# Side-chain edits in a minibinder directed at ribosomal protein bL21

Target, bacterial large ribosomal subunit protein bL21: MYAVIESGGKQHRVVEGETLKLEKIDVPTGGSIEFDRVLLIGGDSVKIGTPLVAGGKVTAEVVAHGRHGKIKIVKFNRRKHYRRETGHRQWYTEVKITGITA

Starting design, an 84-residue minibinder: GESDAAKRRRYTREFKELFGEAMRLLVLAKRKEGALRRMARALETMAEIERERLLAPGVSVTVQRNAVNNMRKIVRVLREIVAQ

The two are predicted to dock like this:
Amino acid sequence: MYAVIESGGKQHRVVEGETLKLEKIDVPTGGSIEFDRVLLIGGDSVKIGTPLVAGGKVTAEVVAHGRHGKIKIVKFNRRKHYRRETGHRQWYTEVKITGITA
Amino acid sequence: GESDAAKRRRYTREFKELFGEAMRLLVLAKRKEGALRRMARALETMAEIERERLLAPGVSVTVQRNAVNNMRKIVRVLREIVAQ
């Protein structure tokens, strides 16, 4: 059984017991999260939302917060225009899926 | 009755027909906006999962039948999206 949820403007295919990295969520490590924007639930038979599955719910536990690894950008091309670059590293929240309810 | 081998051939044929229709509908459905487009993308993901289930080595006839039934539902919803 899997679900497709909408979180942080993205769709995520999730199964119970899976861990995945999501856009930052302000919940401490060990805290519980409930995702109620469920687009579909798949398995032996499927439930398809219109646009959300009524009563659809995915529960998760926060296992970590982190930042995506730095990518060292080496500029080999010389250009007249230097792009302003703010050192953005996106925070992520890693969660473990604990349940999928239809 | 119909043998397991005959069922497997029938379900594979039916699935291919439904998947082809779903892919054609997705061309139109992904041109929609907002929630309809987001649902079309999710249904594409579901269709690909069902295809992978059907093609898995050693797939049971029961799993094949479920994949065909799920594809029928997917196609039905895609038709509704396209008609909006």
């Amino acid at each position: 059984m899997y679900a497709v949820i909408e979180s942080g403007g993205k769709q995520h295919r999730v199964v119970e017991g899976e861990t995945l990295k999501l856009e930052k969520i302000d919940v401490p490590t060990g805290g519980s999260i409930e995702f109620d924007r469920v687009l579909l639930i798949g398995g032996d038979s499927v439930k398809i939302g219109t646009p959300l599955v009524a009563g659809g719910k995915v529960t998760a536990e926060v296992v970590a917060h982190g930042r995506h690894g730095k990518i060292k950008i080496v500029k080999f091309n010389r250009r007249k225009h230097y792009r302003r670059e703010t050192g953005h590293r996106q925070w992520y929240t890693e969660v473990k899926i604990t349940g999928i309810t239809a | 009755g119909e043998s397991d081998a005959a069922k497997r051939r029938r379900y594979t044929r039916e699935f291919k027909e439904l998947f082809g229709e779903a892919m054609r509908l997705l061309v139109l459905a992904k041109r929609k906006e907002g929630a309809l487009r987001r649902m079309a993308r999710a249904l594409e993901t579901m269709a690909e999962i069902e295809r992978e289930r059907l093609l898995a080595p050693g797939v049971s006839v029961t799993v094949q039948r479920n994949a065909v039934n799920n594809m029928r539902k997917i196609v039905r919803v895609l038709r509704e999206i396209v008609a909006q």

The site comprises the target's strand residues Y2, V4, E6, Q11, R13, L39, L40, V46 and I48, together with loop residues that include G43 to S45 and G49 to P51. The binder meets it with helices 2 and 3. Helix 2 supplies the nonpolar M39, A42, L43, M46 and I49, flanked by R38 and R53, while helix 3 lays N66, N70, K73 and V77 along target residues 44 to 48.

All structures are models, and every gain, loss or retention of binding is computed rather than measured. Each variant is made from, and compared with, the best design so far, called the parent.

## I49F

Binding to the target is assessed for I49F; the variant is predicted to bind less strongly than the parent. In helix 2, I49 rests against target Y2 and R13. Phenylalanine keeps both partners, and binder E50 gains a hydrogen bond to Y2, so no lost contact explains the decline. The rigid ring may fit between these large side chains less comfortably than isoleucine does.

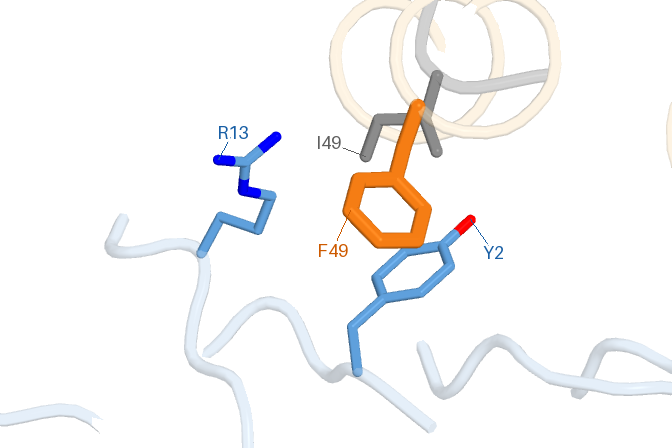
I49F beside target Y2 and R13, with the old side chain in gray, the new one in orange and target residues in blue. In every panel, a dashed line is a polar contact in that particular model; the text counts only contacts that most of the models share.

## A35L

Once A35L is introduced, the design becomes a weaker binder in the prediction. A35, in helix 2, only grazes target P51. Leucine makes fuller contact with the proline, but binder M39, one turn along, loses target L39 and G49. The added bulk seems to gain one contact at a neighbor's expense.

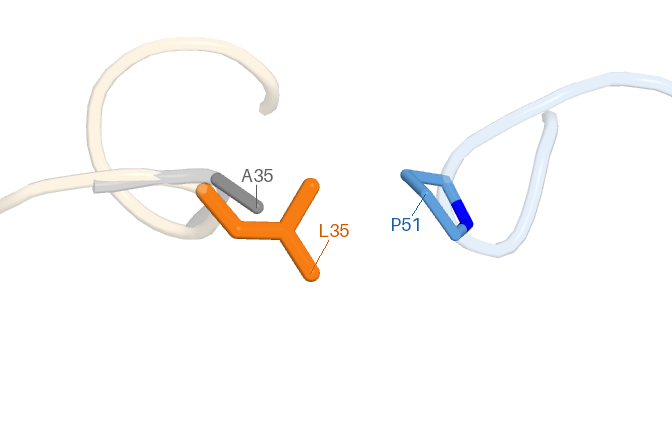
A35L next to target P51.

## N70Q/K73W

The predicted change in binding for N70Q/K73W is a large decrease. In the parent's helix 3, N70 hydrogen-bonds to the backbone of target G43 and V46, and K73 to that of V46. The variant cannot be placed reliably on the target, so its contacts are unknown. Glutamine moves the amide outward by one carbon, and tryptophan replaces a flexible chain with a broad ring; either could disturb this backbone recognition.

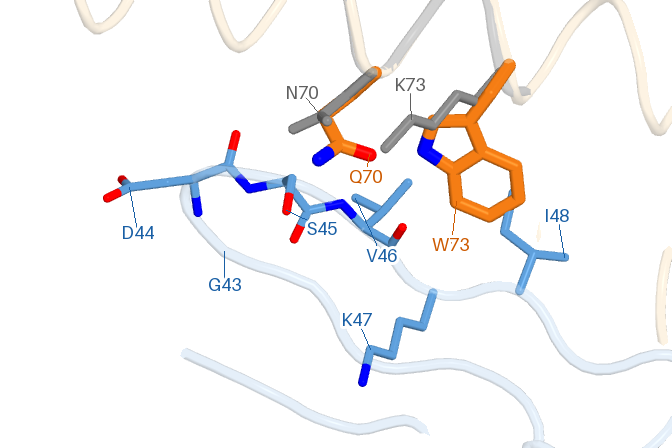
N70Q/K73W laid onto the parent's pose, with target residues G43 to I48.

## R38F/V77I

The R38F/V77I variant is predicted to bind far less strongly than the parent, and its position on the target is uncertain. Binder R38 forms a salt bridge with target E6 and a backbone hydrogen bond to Q11, while V77 touches target I48. Phenylalanine cannot pair with a carboxylate, which makes the lost charge a plausible cause, although the larger isoleucine at 77 may contribute.

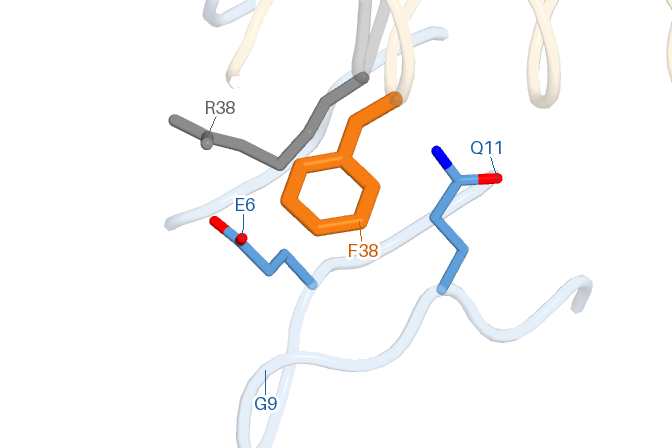
R38F with target E6, G9 and Q11.

## I49Q/R53Y

With I49Q/R53Y in place, the design is expected to be neither a tighter nor a weaker binder. Q49 retains contact with target Y2 and now hydrogen-bonds to R13. Y53 gives up the arginine's hydrogen bond to the target G43 backbone and leans against Y2. In helix 3, K73 gains a hydrogen bond to target S45 as N70 loses contact with it. These exchanges appear to balance, and the parent is retained.

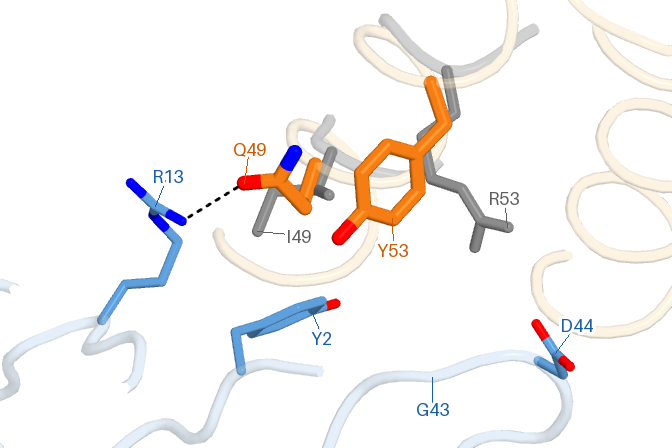
I49Q/R53Y with target Y2, R13, G43 and D44.

## V77F

For V77F, the computed change in binding is a decrease. Valine, late in helix 3, contacts target I48; phenylalanine reaches both I48 and T50. Binder E50 also gains a hydrogen bond to target Y2, and E52 a salt bridge with R13. These additions do not account for the result, and show that a more extensive interface need not be favored.

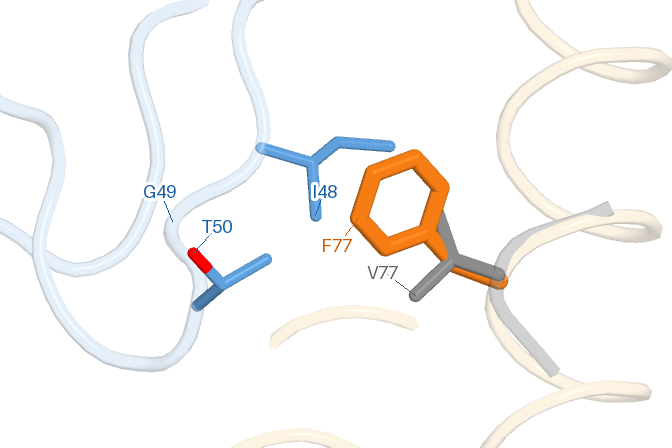
V77F with target I48, G49 and T50.

## N70L

When N70L is assessed, the variant is predicted to bind much less strongly than the parent, and no dependable arrangement of the complex emerges. Leucine is close to asparagine in size, but its side chain cannot hydrogen-bond to the backbone of target G43 and V46. This single edit suggests that the target's exposed backbone needs a polar partner here.

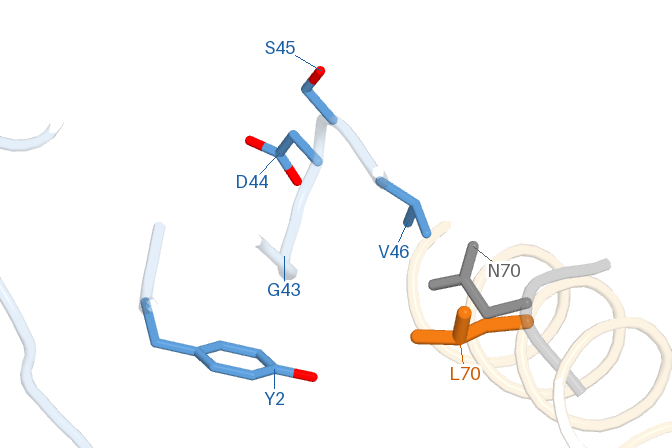
N70L with target Y2 and residues G43 to V46.

## V63T

Introducing V63T makes the design a weaker predicted binder. Neither valine nor threonine at this helix 3 position keeps a lasting contact with the target, so the interface offers no explanation. An effect of the added hydroxyl on the binder's own structure is possible.

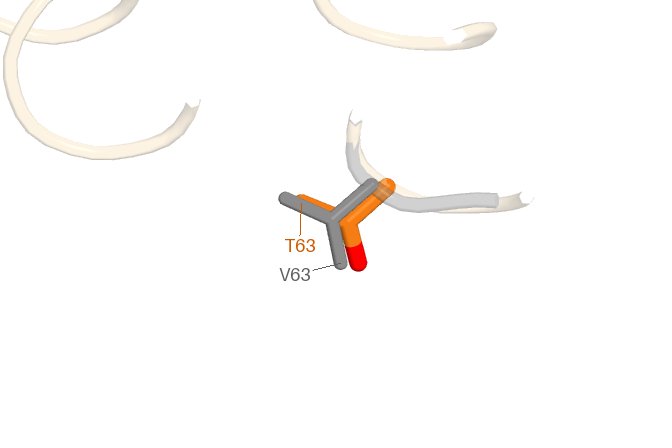
V63T, with no target residue near enough to be drawn.

## A67V

The predicted change for A67V is an increase in binding, and the variant becomes the parent. Position 67, in helix 3, has no persistent target contact before or after the edit. Elsewhere, binder R53 gains a salt bridge with target D44, and N70 loses its contact with S45. The larger side chain may act indirectly, by adjusting how the helices sit together.

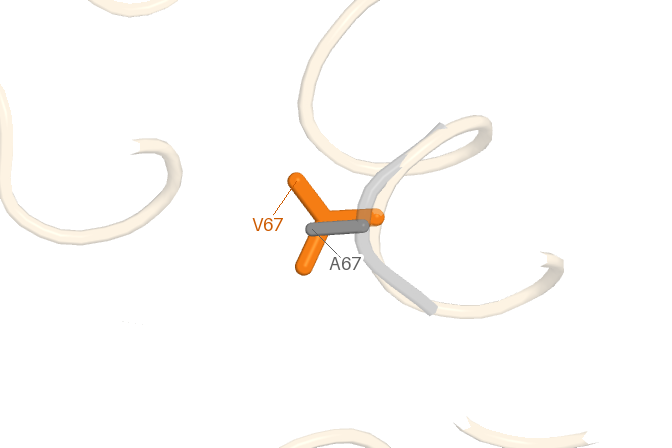
A67V, with no target residue near enough to be drawn.

## R38V/E50K

Relative to the A67V parent, R38V/E50K is predicted to bind far less strongly, and the models give it no trustworthy placement. Valine removes the salt bridge from binder R38 to target E6, while also removing a like charge from the vicinity of target R37. Lysine reverses the charge of binder E50, which lightly brushes target Y2, G43 and V46. The result fits a need for arginine at 38, but the two edits are not separated.

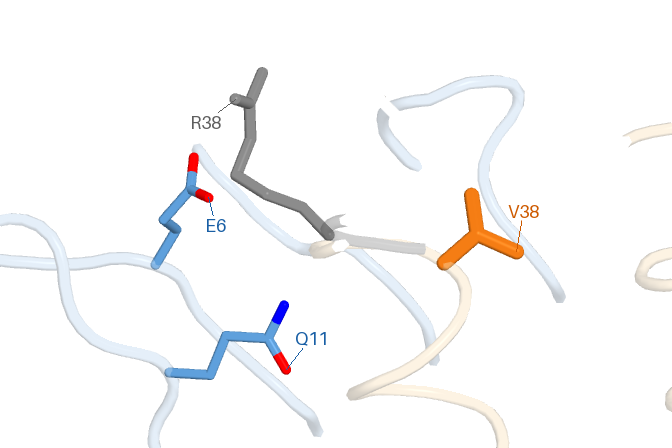
R38V laid onto the parent's pose, with target E6 and Q11.

## R41D/I49A

Once R41D/I49A is introduced, modelled binding weakens. Binder position 41 makes only glancing contact with target Q11, as either arginine or aspartate. A49 still touches target Y2 and R13, while binder T45 gains contact with V4 and E52 forms a salt bridge with R13. Alanine presumably covers less surface than isoleucine, but the charge reversal at 41 could also be responsible.

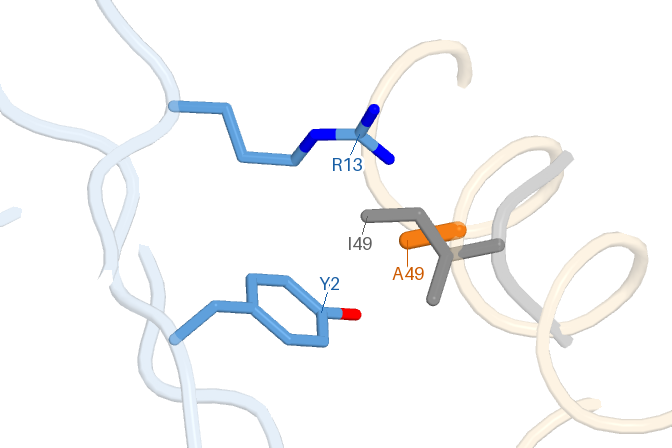
I49A with target Y2 and R13.

## S60A/I74G

The computed effect of S60A/I74G is a large increase in binding, and both edits join A67V in the new parent. Binder position 60 lies in a loop and makes no steady contact as either residue. Position 74, in helix 3, only skims target I48 before and after.

The contacts change on helix 2. R38 gains target P51, M39 exchanges L39 and G49 for T50, and A42 exchanges L40 for V4. Removing the isoleucine side chain may let the helices settle differently against the target, although this variant alone cannot apportion the gain.

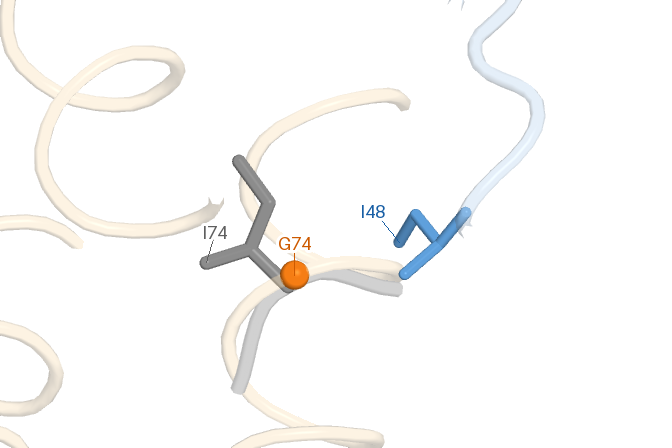
I74G near target I48.

## L54M/A60S

The L54M/A60S variant is predicted to bind about as strongly as the parent, which is kept. Neither position 54, in helix 2, nor loop position 60 engages the target consistently before or after. Since serine returns at 60 without evident cost, I74G is the likelier source of the preceding gain, provided L54M is not masking a loss.

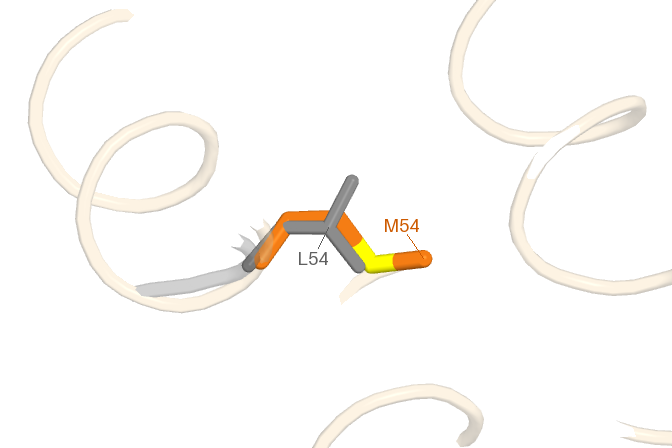
L54M, with no target residue near enough to be drawn.

## A42H/K73W

With A42H/K73W, the design is expected to become a much weaker binder, and its docking is unresolved. In the parent, A42 sits against target V4 and L39 and makes a backbone hydrogen bond to Q11, so a histidine ring probably has little room. K73 now lies along target V46 and I48. Both variants carrying K73W fare badly, but each includes another edit that could be the cause.

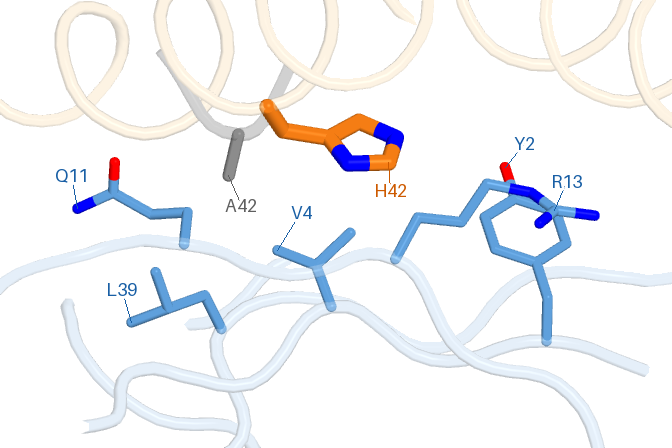
A42H with target Y2, V4, Q11, R13 and L39.

## L43W/N70Y

Predicted binding falls sharply for L43W/N70Y, and the models settle on no credible complex. Tryptophan adds considerable bulk where binder L43 meets target I48. Tyrosine removes the compact amide that binds the backbone of target G43 and V46. The earlier N70L result suggests that losing asparagine could suffice, leaving the effect of L43W unknown.

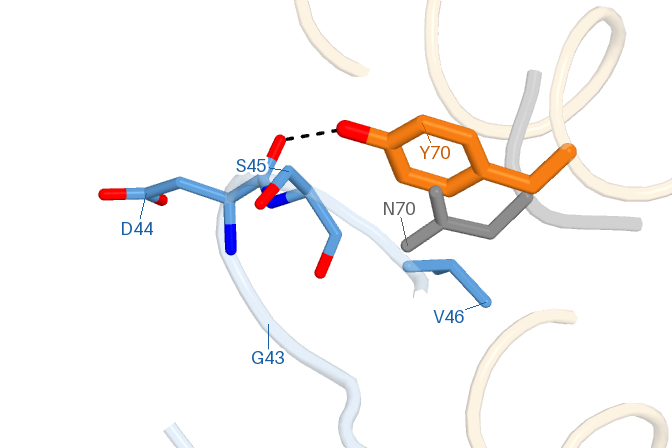
N70Y with target residues G43 to V46.

## A35G/M46L

Assessed against the parent, A35G/M46L is predicted to bind about equally well and is not carried forward. In helix 2, glycine at 35 loosens the contact with target P51, while leucine at 46 preserves methionine's contacts with L40 and V46. Binder A42 shifts from target V4 to L40. Leucine appears to be an adequate nonpolar substitute, at least in this combination.

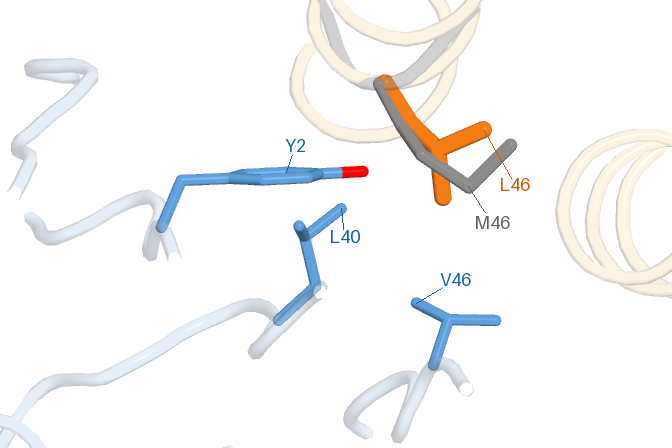
M46L with target Y2, L40 and V46.

## The final design and what the target favors

The best design overall is S60A/A67V/I74G. It is predicted to bind far more strongly than the starting design, with a confidently modelled interface.

Final sequence: GESDAAKRRRYTREFKELFGEAMRLLVLAKRKEGALRRMARALETMAEIERERLLAPGVAVTVQRNVVNNMRKGVRVLREIVAQ

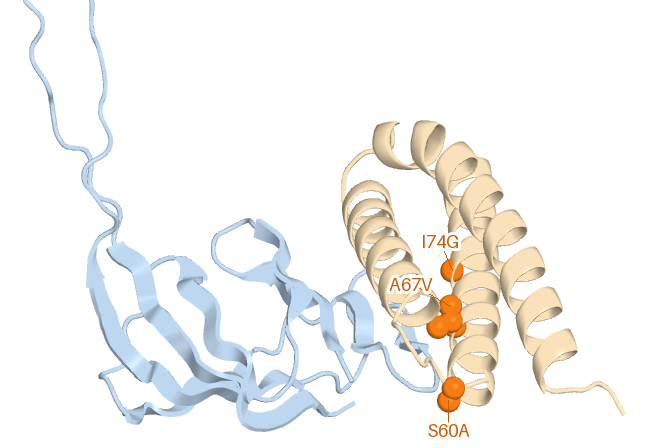
The final complex, with the target in pale blue, the binder in pale orange and the side chains that differ from the start as orange spheres.

The predictions favor two polar anchors on the binder. Asparagine at 70 hydrogen-bonds to the backbone of target G43 and V46, and arginine at 38 pairs with target E6. Every variant replacing either loses much of its predicted binding, though only N70 is tested alone. In the final model, binder E50, E52 and R53 add polar contacts with target Y2, R13 and the G43 backbone, respectively.

Between the anchors, the predictions favor small or medium nonpolar side chains. Binder A35 and M39 meet target P51, A42 meets V4 and L39, and methionine or leucine at 46 covers L40 and V46. L43, V77 and the aliphatic stem of K73 gather around target I48. Isoleucine suits position 49, against target Y2 and R13, and glutamine is tolerated there alongside R53Y.

Added bulk is mostly best avoided: leucine at 35 and phenylalanine at 49 or 77 each lower predicted binding, and large rings at 42, 43 and 73 appear only in strongly disfavored pairs. Positions with little or no target contact also matter. There the predictions favor valine over threonine at 63, valine over alanine at 67 and, probably, glycine over isoleucine at 74.